User: What are the target and the starting design, and how do they fit together?

The target, an aminoglycoside phosphotransferase domain-containing protein from Actinosynnema sp. ALI-1.44: MVHNDFSPHNLLVDTSGTLTGILDFGDVVRTAVVFDLAIALSNLLRADAEDLWAAPLAWLRGYVRVRPVPDEELALLPLLCTARLVQRALIASWRAQRDPARAAYVLSHASRDWATAHAARTGLDTTADRILEVRR

The starting nanobody: QVQLVESGGGLVQAGGSLRLSCAASGITGPFLAMAWYRQDPGKQRALVARILRFGTTKYDDSVKGRFTISRDNAKNTVHLQMNSLKPEDTAVYYCNAEDGSTQPEYWGQGTQVTVSS

Computed backbone of the complex, before any changes:
């Protein structure tokens, strides 16, 4: 799509020019939900698990039975989970530089996040196919 | 209207190769899954090979190592490269596409593959 998620045609404004609504707000809301899903799933990923995705997929299966999610958004989850873990590891590394007294503690958590991110990055396409089949 | 059009079937000698192709029209965006099925007289259609949106494949045991399924999501096409063909591979081959768990399946009209001794 050439347009952003917020198209000028989707905006409602009042007589003062204040934004009062979005006609196609559903796309914005769904995008926010998928990021929240990625955070929840990333917290269930464990690099030391025999099947990295077993617990996350079981949780997701329950979720989508209650709240449907479009296939295009579900397919993004493996990448988003990987990105979330990298983000968390980078933030922890930055904090370790700022607080040397806690550096060893903070970096041990970052090390686990790096290991999990590396594991999750392997087979992104295979995982995307597994996720799309979760509600079949 | 979604249509699946198969091509590439025909007559080939045992040990030979064929490439089946199936093109979809009337849909925007890629199917969840595309597949090839075969039908023997008096039997139900049986899966030969299936490929998911991001490339995960499944093959019937009898064709593993000889057949390769592939897809082009931009063109909504699926192919079946059939190598080392045997007379037992003789059947009508059908293209199948799934749009999602709550959406209908689509079928082609079938293409005959005949492998002579």
């Amino acid at each position: 799509m050439v347009h952003n998620d917020f198209s000028p045609h989707n905006l409602l404004v009042d007589t003062s020019g204040t934004l009062t609504g979005i006609l196609d707000f559903g796309d914005v809301v769904r995008t926010a939900v998928v990021f929240d899903l990625a955070i929840a799933l990333s917290n269930l990923l464990r690099a030391d698990a025999e099947d990295l995705w077993a617990a996350p997929l079981a949780w997701l299966r329950g979720y989508v039975r209650v709240r449907p999610v479009p296939d295009e958004e579900l397919a993004l989850l493996p990448l988003l989970c990987t990105a979330r873990l990298v983000q968390r590891a980078l933030i922890a590394s930055w904090r370790a530089q700022r607080d040397p007294a806690r550096a060893a503690y903070v970096l041990s958590h970052a090390s686990r996040d790096w290991a999990t991110a590396h594991a999750a990055r392997t087979g992104l396409d295979t995982t995307a196919d597994r996720i799309l089949e979760v509600r079949r | 209207q979604v249509q699946l059009v198969e091509s590439g079937g025909g007559l080939v000698q045992a040990g030979g190769s064929l490439r089946l192709s199936c093109a979809a029209s009337g849909i925007t965006g890629p199917f969840l899954a595309m597949a090839w099925y075969r039908q023997d007289p008096g039997k139900q259609r049986a899966l030969v090979a299936r490929i998911l949106r991001f490339g995960t494949t499944k093959y019937d045991d009898s064709v593993k190592g000889r057949f390769t399924i592939s897809r082009d999501n931009a063109k909504n096409t699926v192919h079946l490269q059939m190598n080392s063909l045997k007379p037992e591979d003789t059947a009508v081959y059908y293209c199948n596409a799934e749009d999602g768990s709550t959406q209908p399946e689509y079928w082609g009209q079938g293409t005959q593959v005949t492998v002579s001794s």

Model: All structures and outcomes here are computed, with no experimental confirmation. Numbering runs sequentially along each chain, not by an antibody scheme.

The binder's CDR2 gathers around target D129, hydrogen bonding to it through the backbones of R53, F54, G55 and T56 and the T56 side chain. Binder F54 rests against target A75, D125, A128, D129 and L132, while binder L32, in CDR1, meets target L132 and R136. Salt bridges join binder R50 to target E133 and binder E98, in CDR3, to target R136.

User: Does mutating the binder with L32->F and E98->A sacrifice predicted binding strength?

Model: No, predicted strength improves, and this variant becomes the baseline. The larger F32 keeps leucine's contacts and adds target E133. A98 gives up the salt bridge to target R136, which now hydrogen bonds to the backbone of binder D99. Binder R50 loses its bridge but also its potentially repulsive closeness to R136. Neither mutation can be credited alone.

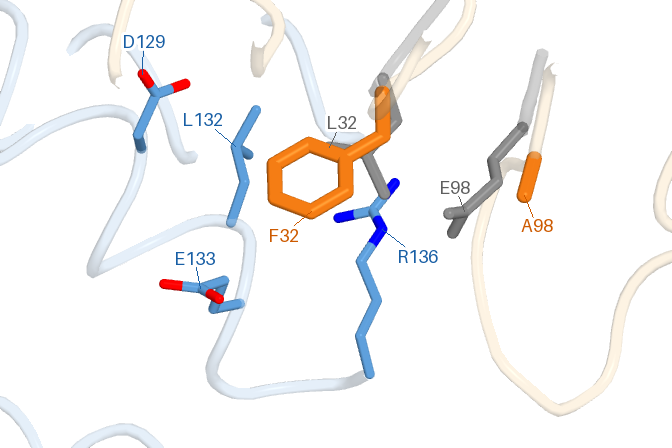
L32->F and E98->A near target D129, L132, E133 and R136, with old side chains gray, new ones orange and target residues blue. These views use one predicted model apiece and draw its polar contacts as dashes; the text counts only contacts that most of the models share.

User: Do L52->G, T56->S and S101->M make the modelled association less stable?

Model: Yes, much less, with no reliable placement of the binder. In the baseline, L52 and T56 lean on target D129, and S101 in CDR3 only grazes target R136. Trimming both CDR2 side chains may loosen the hold on D129.

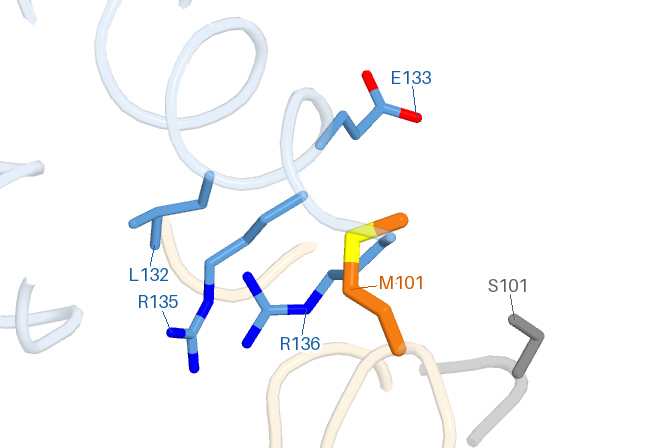
S101->M overlaid on the baseline pose, near target L132, E133, R135 and R136.

User: True or false: T56->S and S101->M, without the change at 52, make a weaker predicted binder.

Model: True, far weaker, again without a dependable pose, so the loss does not require L52->G. Serine keeps threonine's hydroxyl but lacks its methyl, while methionine adds bulk near target R136. Either could matter.

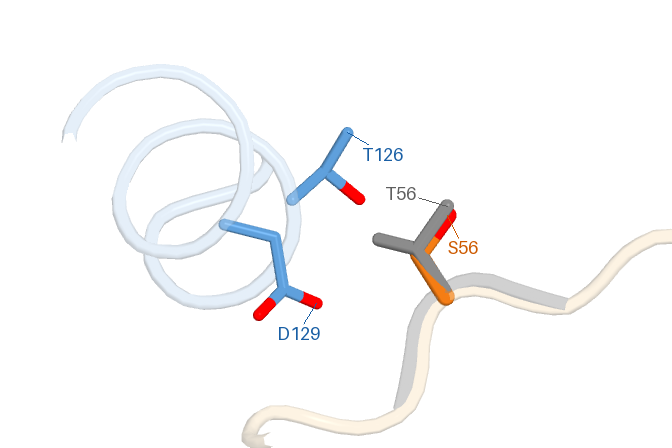
T56->S overlaid on the baseline pose, near target T126 and D129.

User: Summarise the predicted binding consequence of F32->L with L52->R.

Model: Greatly reduced binding is predicted, and the pose is uncertain. Leucine removes the ring lying against target L132, E133 and R136. Arginine might seem suited to target D129, but it could crowd a residue already surrounded by CDR2.

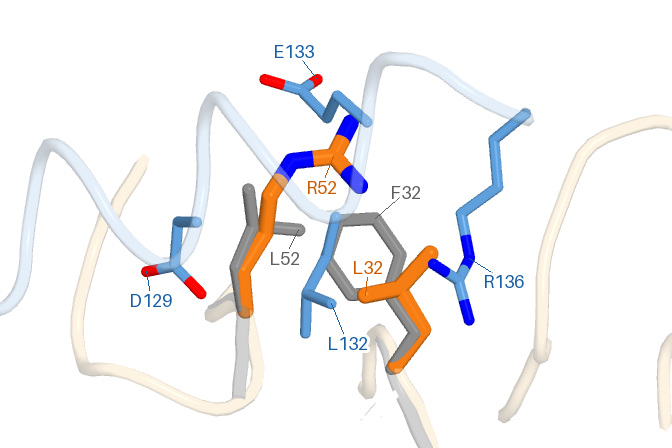
F32->L and L52->R overlaid on the baseline pose, near target D129, L132, E133 and R136.

User: Do F32->I and S101->M cost binding strength in the prediction?

Model: Yes, predicted strength falls sharply. The pair swaps the ring on target L132, E133 and R136 for a smaller, branched side chain and lengthens a residue that hardly reaches R136. With no trustworthy pose, contacts cannot say which hurts.

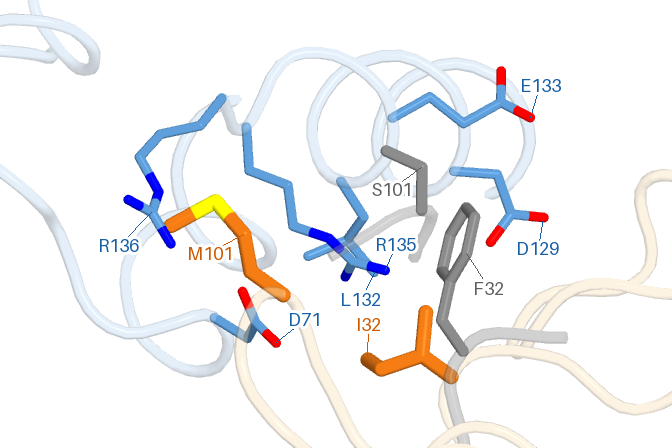
F32->I and S101->M near target D71, D129, L132, E133, R135 and R136.

User: Is the complex expected to be less stable with R53->Y and D99->R?

Model: Yes, far less, and no convincing pose emerges. In the baseline, R53 lies against target L132, and D99's backbone bonds to target R136. The mutations remove a positive charge near acidic target D129 and add one near R136, both plausibly unfavorable.

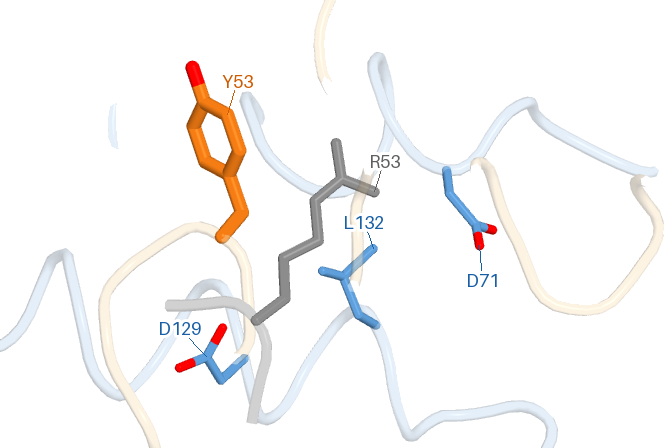
R53->Y near target D71, D129 and L132.

User: True or false: L52->I, D99->I and G100->L weaken predicted binding.

Model: True, by a wide margin, leaving the placement unresolved. Isoleucine alters the shape against target D129. The other mutations put greasy bulk beside charged target R136 and remove a flexible glycine, which may disturb the backbone bond from binder position 99.

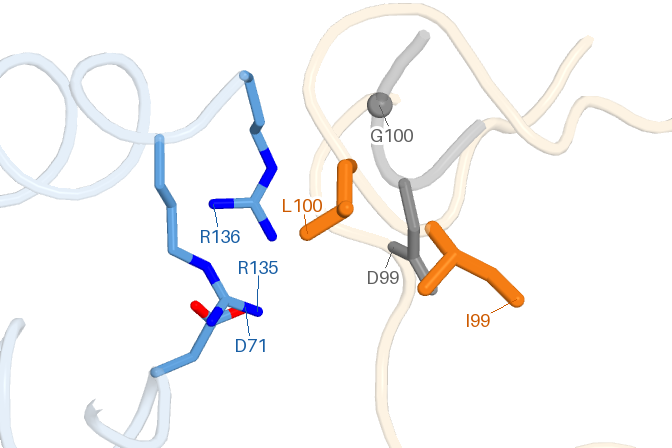
G100->L and D99->I overlaid on the baseline pose, near target D71, R135 and R136.

User: What is the predicted consequence of F54->D, D99->E and G100->S?

Model: Much poorer binding is expected, with no settled pose. Aspartate replaces a broadly packed ring with a negative charge near target D125 and D129. That is the likeliest cause, though the two CDR3 changes near target R136 may contribute.

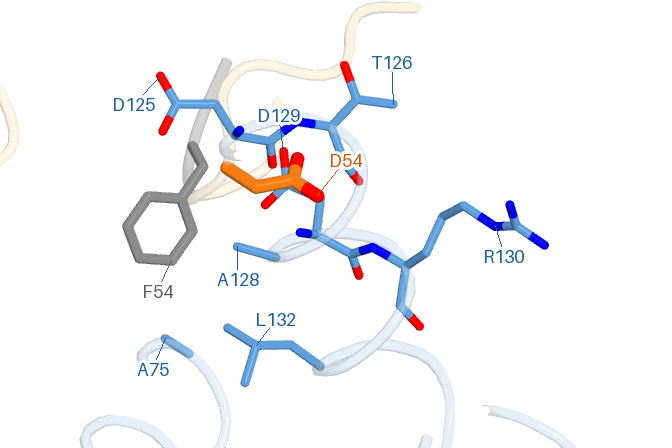
F54->D overlaid on the baseline pose, near target A75, D125, A128, D129 and L132.

User: Do F32->L, L52->I and F54->M give up predicted strength?

Model: Yes, a great deal, and the modelled pose is unreliable. All three stay hydrophobic, but both rings touching target L132 disappear and the side chain on target D129 changes shape. Hydrophobicity alone seems insufficient here.

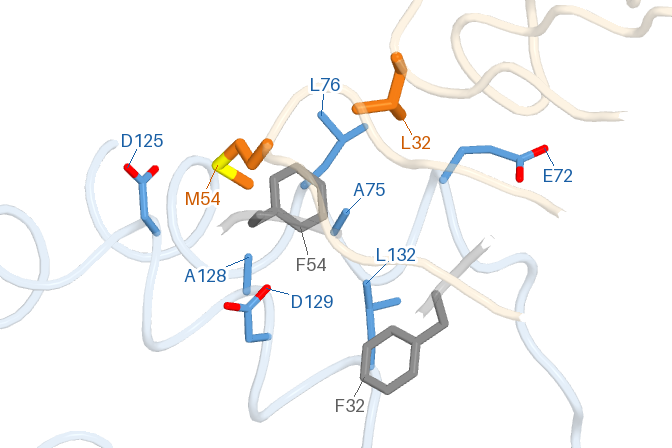
F54->M and F32->L near target A75, D125, A128, D129 and L132.

User: Do F32->I and L52->G destabilize the modelled association?

Model: No, it becomes more stable in the prediction, making this the baseline. I32 contacts only target L132, and G52 scarcely reaches target D129. Elsewhere, binder T56 gains target T126, and binder R50 regains its bridge to target E133, though near target R136 again. Binder D99 loses its backbone bond.

Smaller side chains may let the loops settle differently. Each mutation appeared earlier in a much poorer variant, so its companions evidently matter.

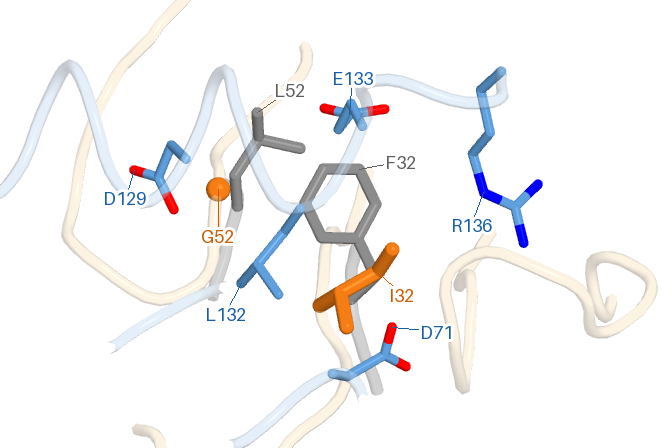
F32->I and L52->G near target D71, D129, L132, E133 and R136.

User: True or false: T56->S, S101->M and E105->N make this baseline a weaker predicted binder.

Model: True, much weaker. S56 keeps threonine's contacts with target T126 and D129, pointing suspicion toward CDR3. There, the baseline's S101 hydrogen bonds to target D71, whereas M101 merely brushes target R136. Binder E105's salt bridge to R136 becomes a neutral hydrogen bond, and binder G100 loses its backbone bond to that arginine.

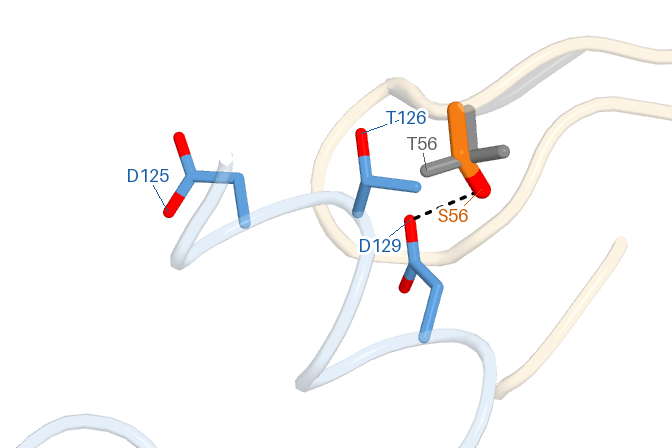
T56->S near target D125, T126 and D129.

User: Sum up the predicted effect of D99->E, S101->M and P104->A.

Model: Binding is predicted to be enhanced, and this variant takes over as baseline. M101 trades serine's side-chain bond for packing against target P68, V69 and R135, a largely nonpolar patch that suits methionine, while keeping the backbone bond to target D71. Binder G100 switches its backbone bond from target R136 to D71, and binder I32 adds target D71 and E133.

Positions 99 and 104 make no lasting target contact before or after. They may help CDR3 position M101, which previously appeared only in losing variants.

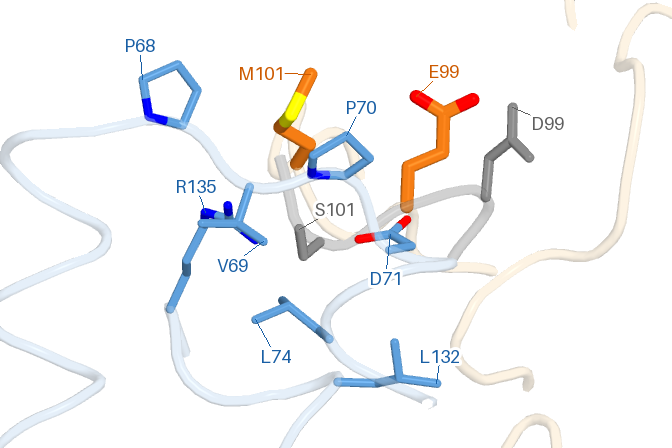
S101->M and D99->E near target P68, V69, P70, D71 and R135.

User: Is predicted strength sacrificed with I32->Y and R53->L?

Model: Yes, heavily, and no credible pose remains. Tyrosine may be too large where I32 now fits against target D71, L132 and E133. Leucine could still touch L132, but lacks R53's charge near target D129.

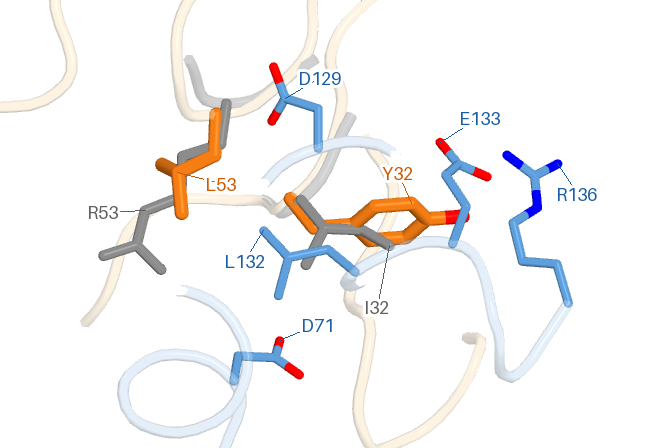
I32->Y and R53->L near target D71, D129, L132, E133 and R136.

User: Do I32->Y and F54->M make the computed complex less stable?

Model: Yes, far less, with the binder's position uncertain. Tyrosine recurs, though again not alone. Flexible methionine may also fail to cover the helical surface around target A75, A128 and L132 as F54's flat ring does.

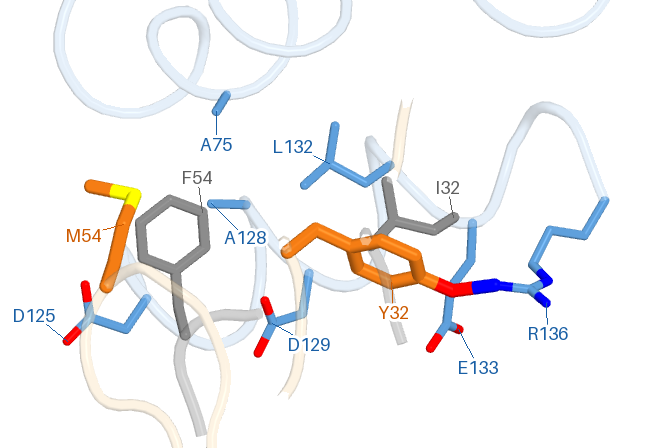
F54->M and I32->Y near target A75, D125, A128, D129, L132 and E133.

User: True or false: I32->V and G52->A yield a weaker predicted binder.

Model: True, though the drop is less severe. The shorter V32 keeps target L132 but loses D71 and E133. A52 presses on target D129, which glycine hardly reaches, and binder M101 loses target R135. The added methyl apparently does not make up for the lost packing.

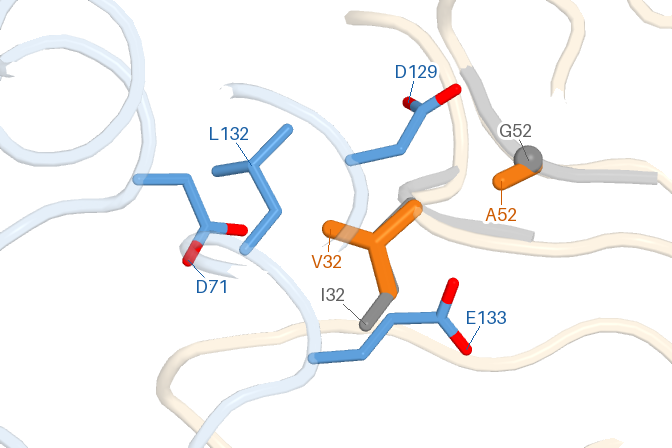
I32->V and G52->A near target D71, D129, L132 and E133, with the baseline binder overlaid on the new pose.

User: What is the expected binding consequence of I32->H and R50->H?

Model: Sharply reduced binding is predicted, without a well-defined pose. H32 puts a polar ring where isoleucine packs against target L132. H50, shorter and mostly neutral, probably cannot keep the salt bridge to target E133.

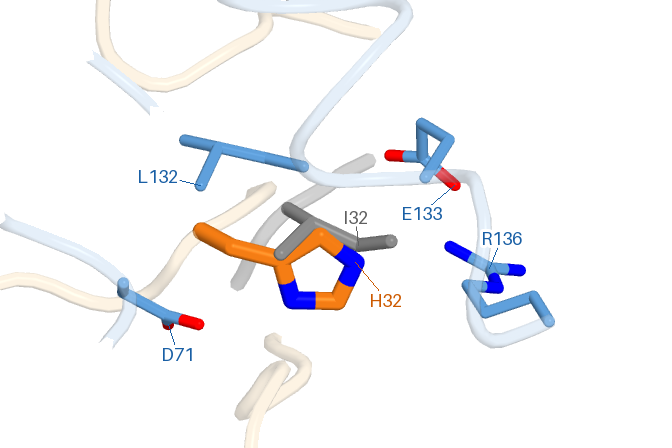
I32->H near target D71, L132, E133 and R136.

User: Which design is best overall, and what does this target want from a binder?

Model: The best carries L32->I, L52->G, E98->A, D99->E, S101->M and P104->A. It has a confidently modelled interface and is predicted to bind far better than the start.

Its sequence: QVQLVESGGGLVQAGGSLRLSCAASGITGPFIAMAWYRQDPGKQRALVARIGRFGTTKYDDSVKGRFTISRDNAKNTVHLQMNSLKPEDTAVYYCNAAEGMTQAEYWGQGTQVTVSS

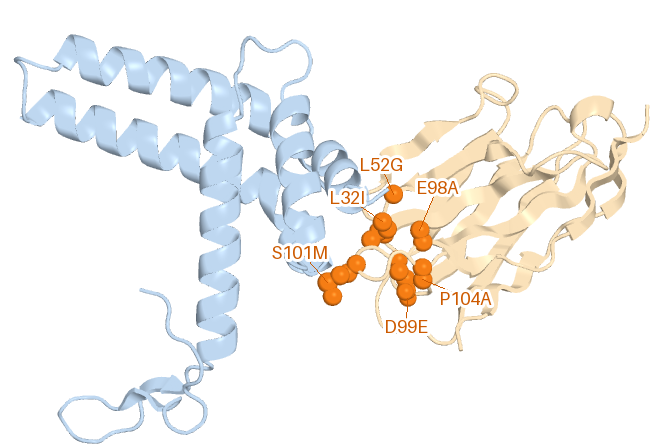
The final complex, with the target pale blue, the binder pale orange and side chains that differ from the start as orange spheres.

Model: The predictions favor a CDR2 that holds target D129 through the backbone of residues 53 to 56 and T56's hydroxyl, with aromatic F54 on the neighboring helices and R53 against target L132. They favor a medium, branched hydrophobe, isoleucine, at binder position 32, paired with glycine at 52.

In CDR3, they favor backbone bonds from G100 and M101 to target D71, with methionine reaching target P68, V69 and R135 when accompanied by E99 and A104. Binder R50 and E105 supply charges opposite target E133 and R136.

The predictions argue against replacing F54 or R53, weakening those two salt bridges, or putting tyrosine, histidine or valine at 32. Every variant combines mutations, so these preferences are inferences that may depend on the surrounding loops.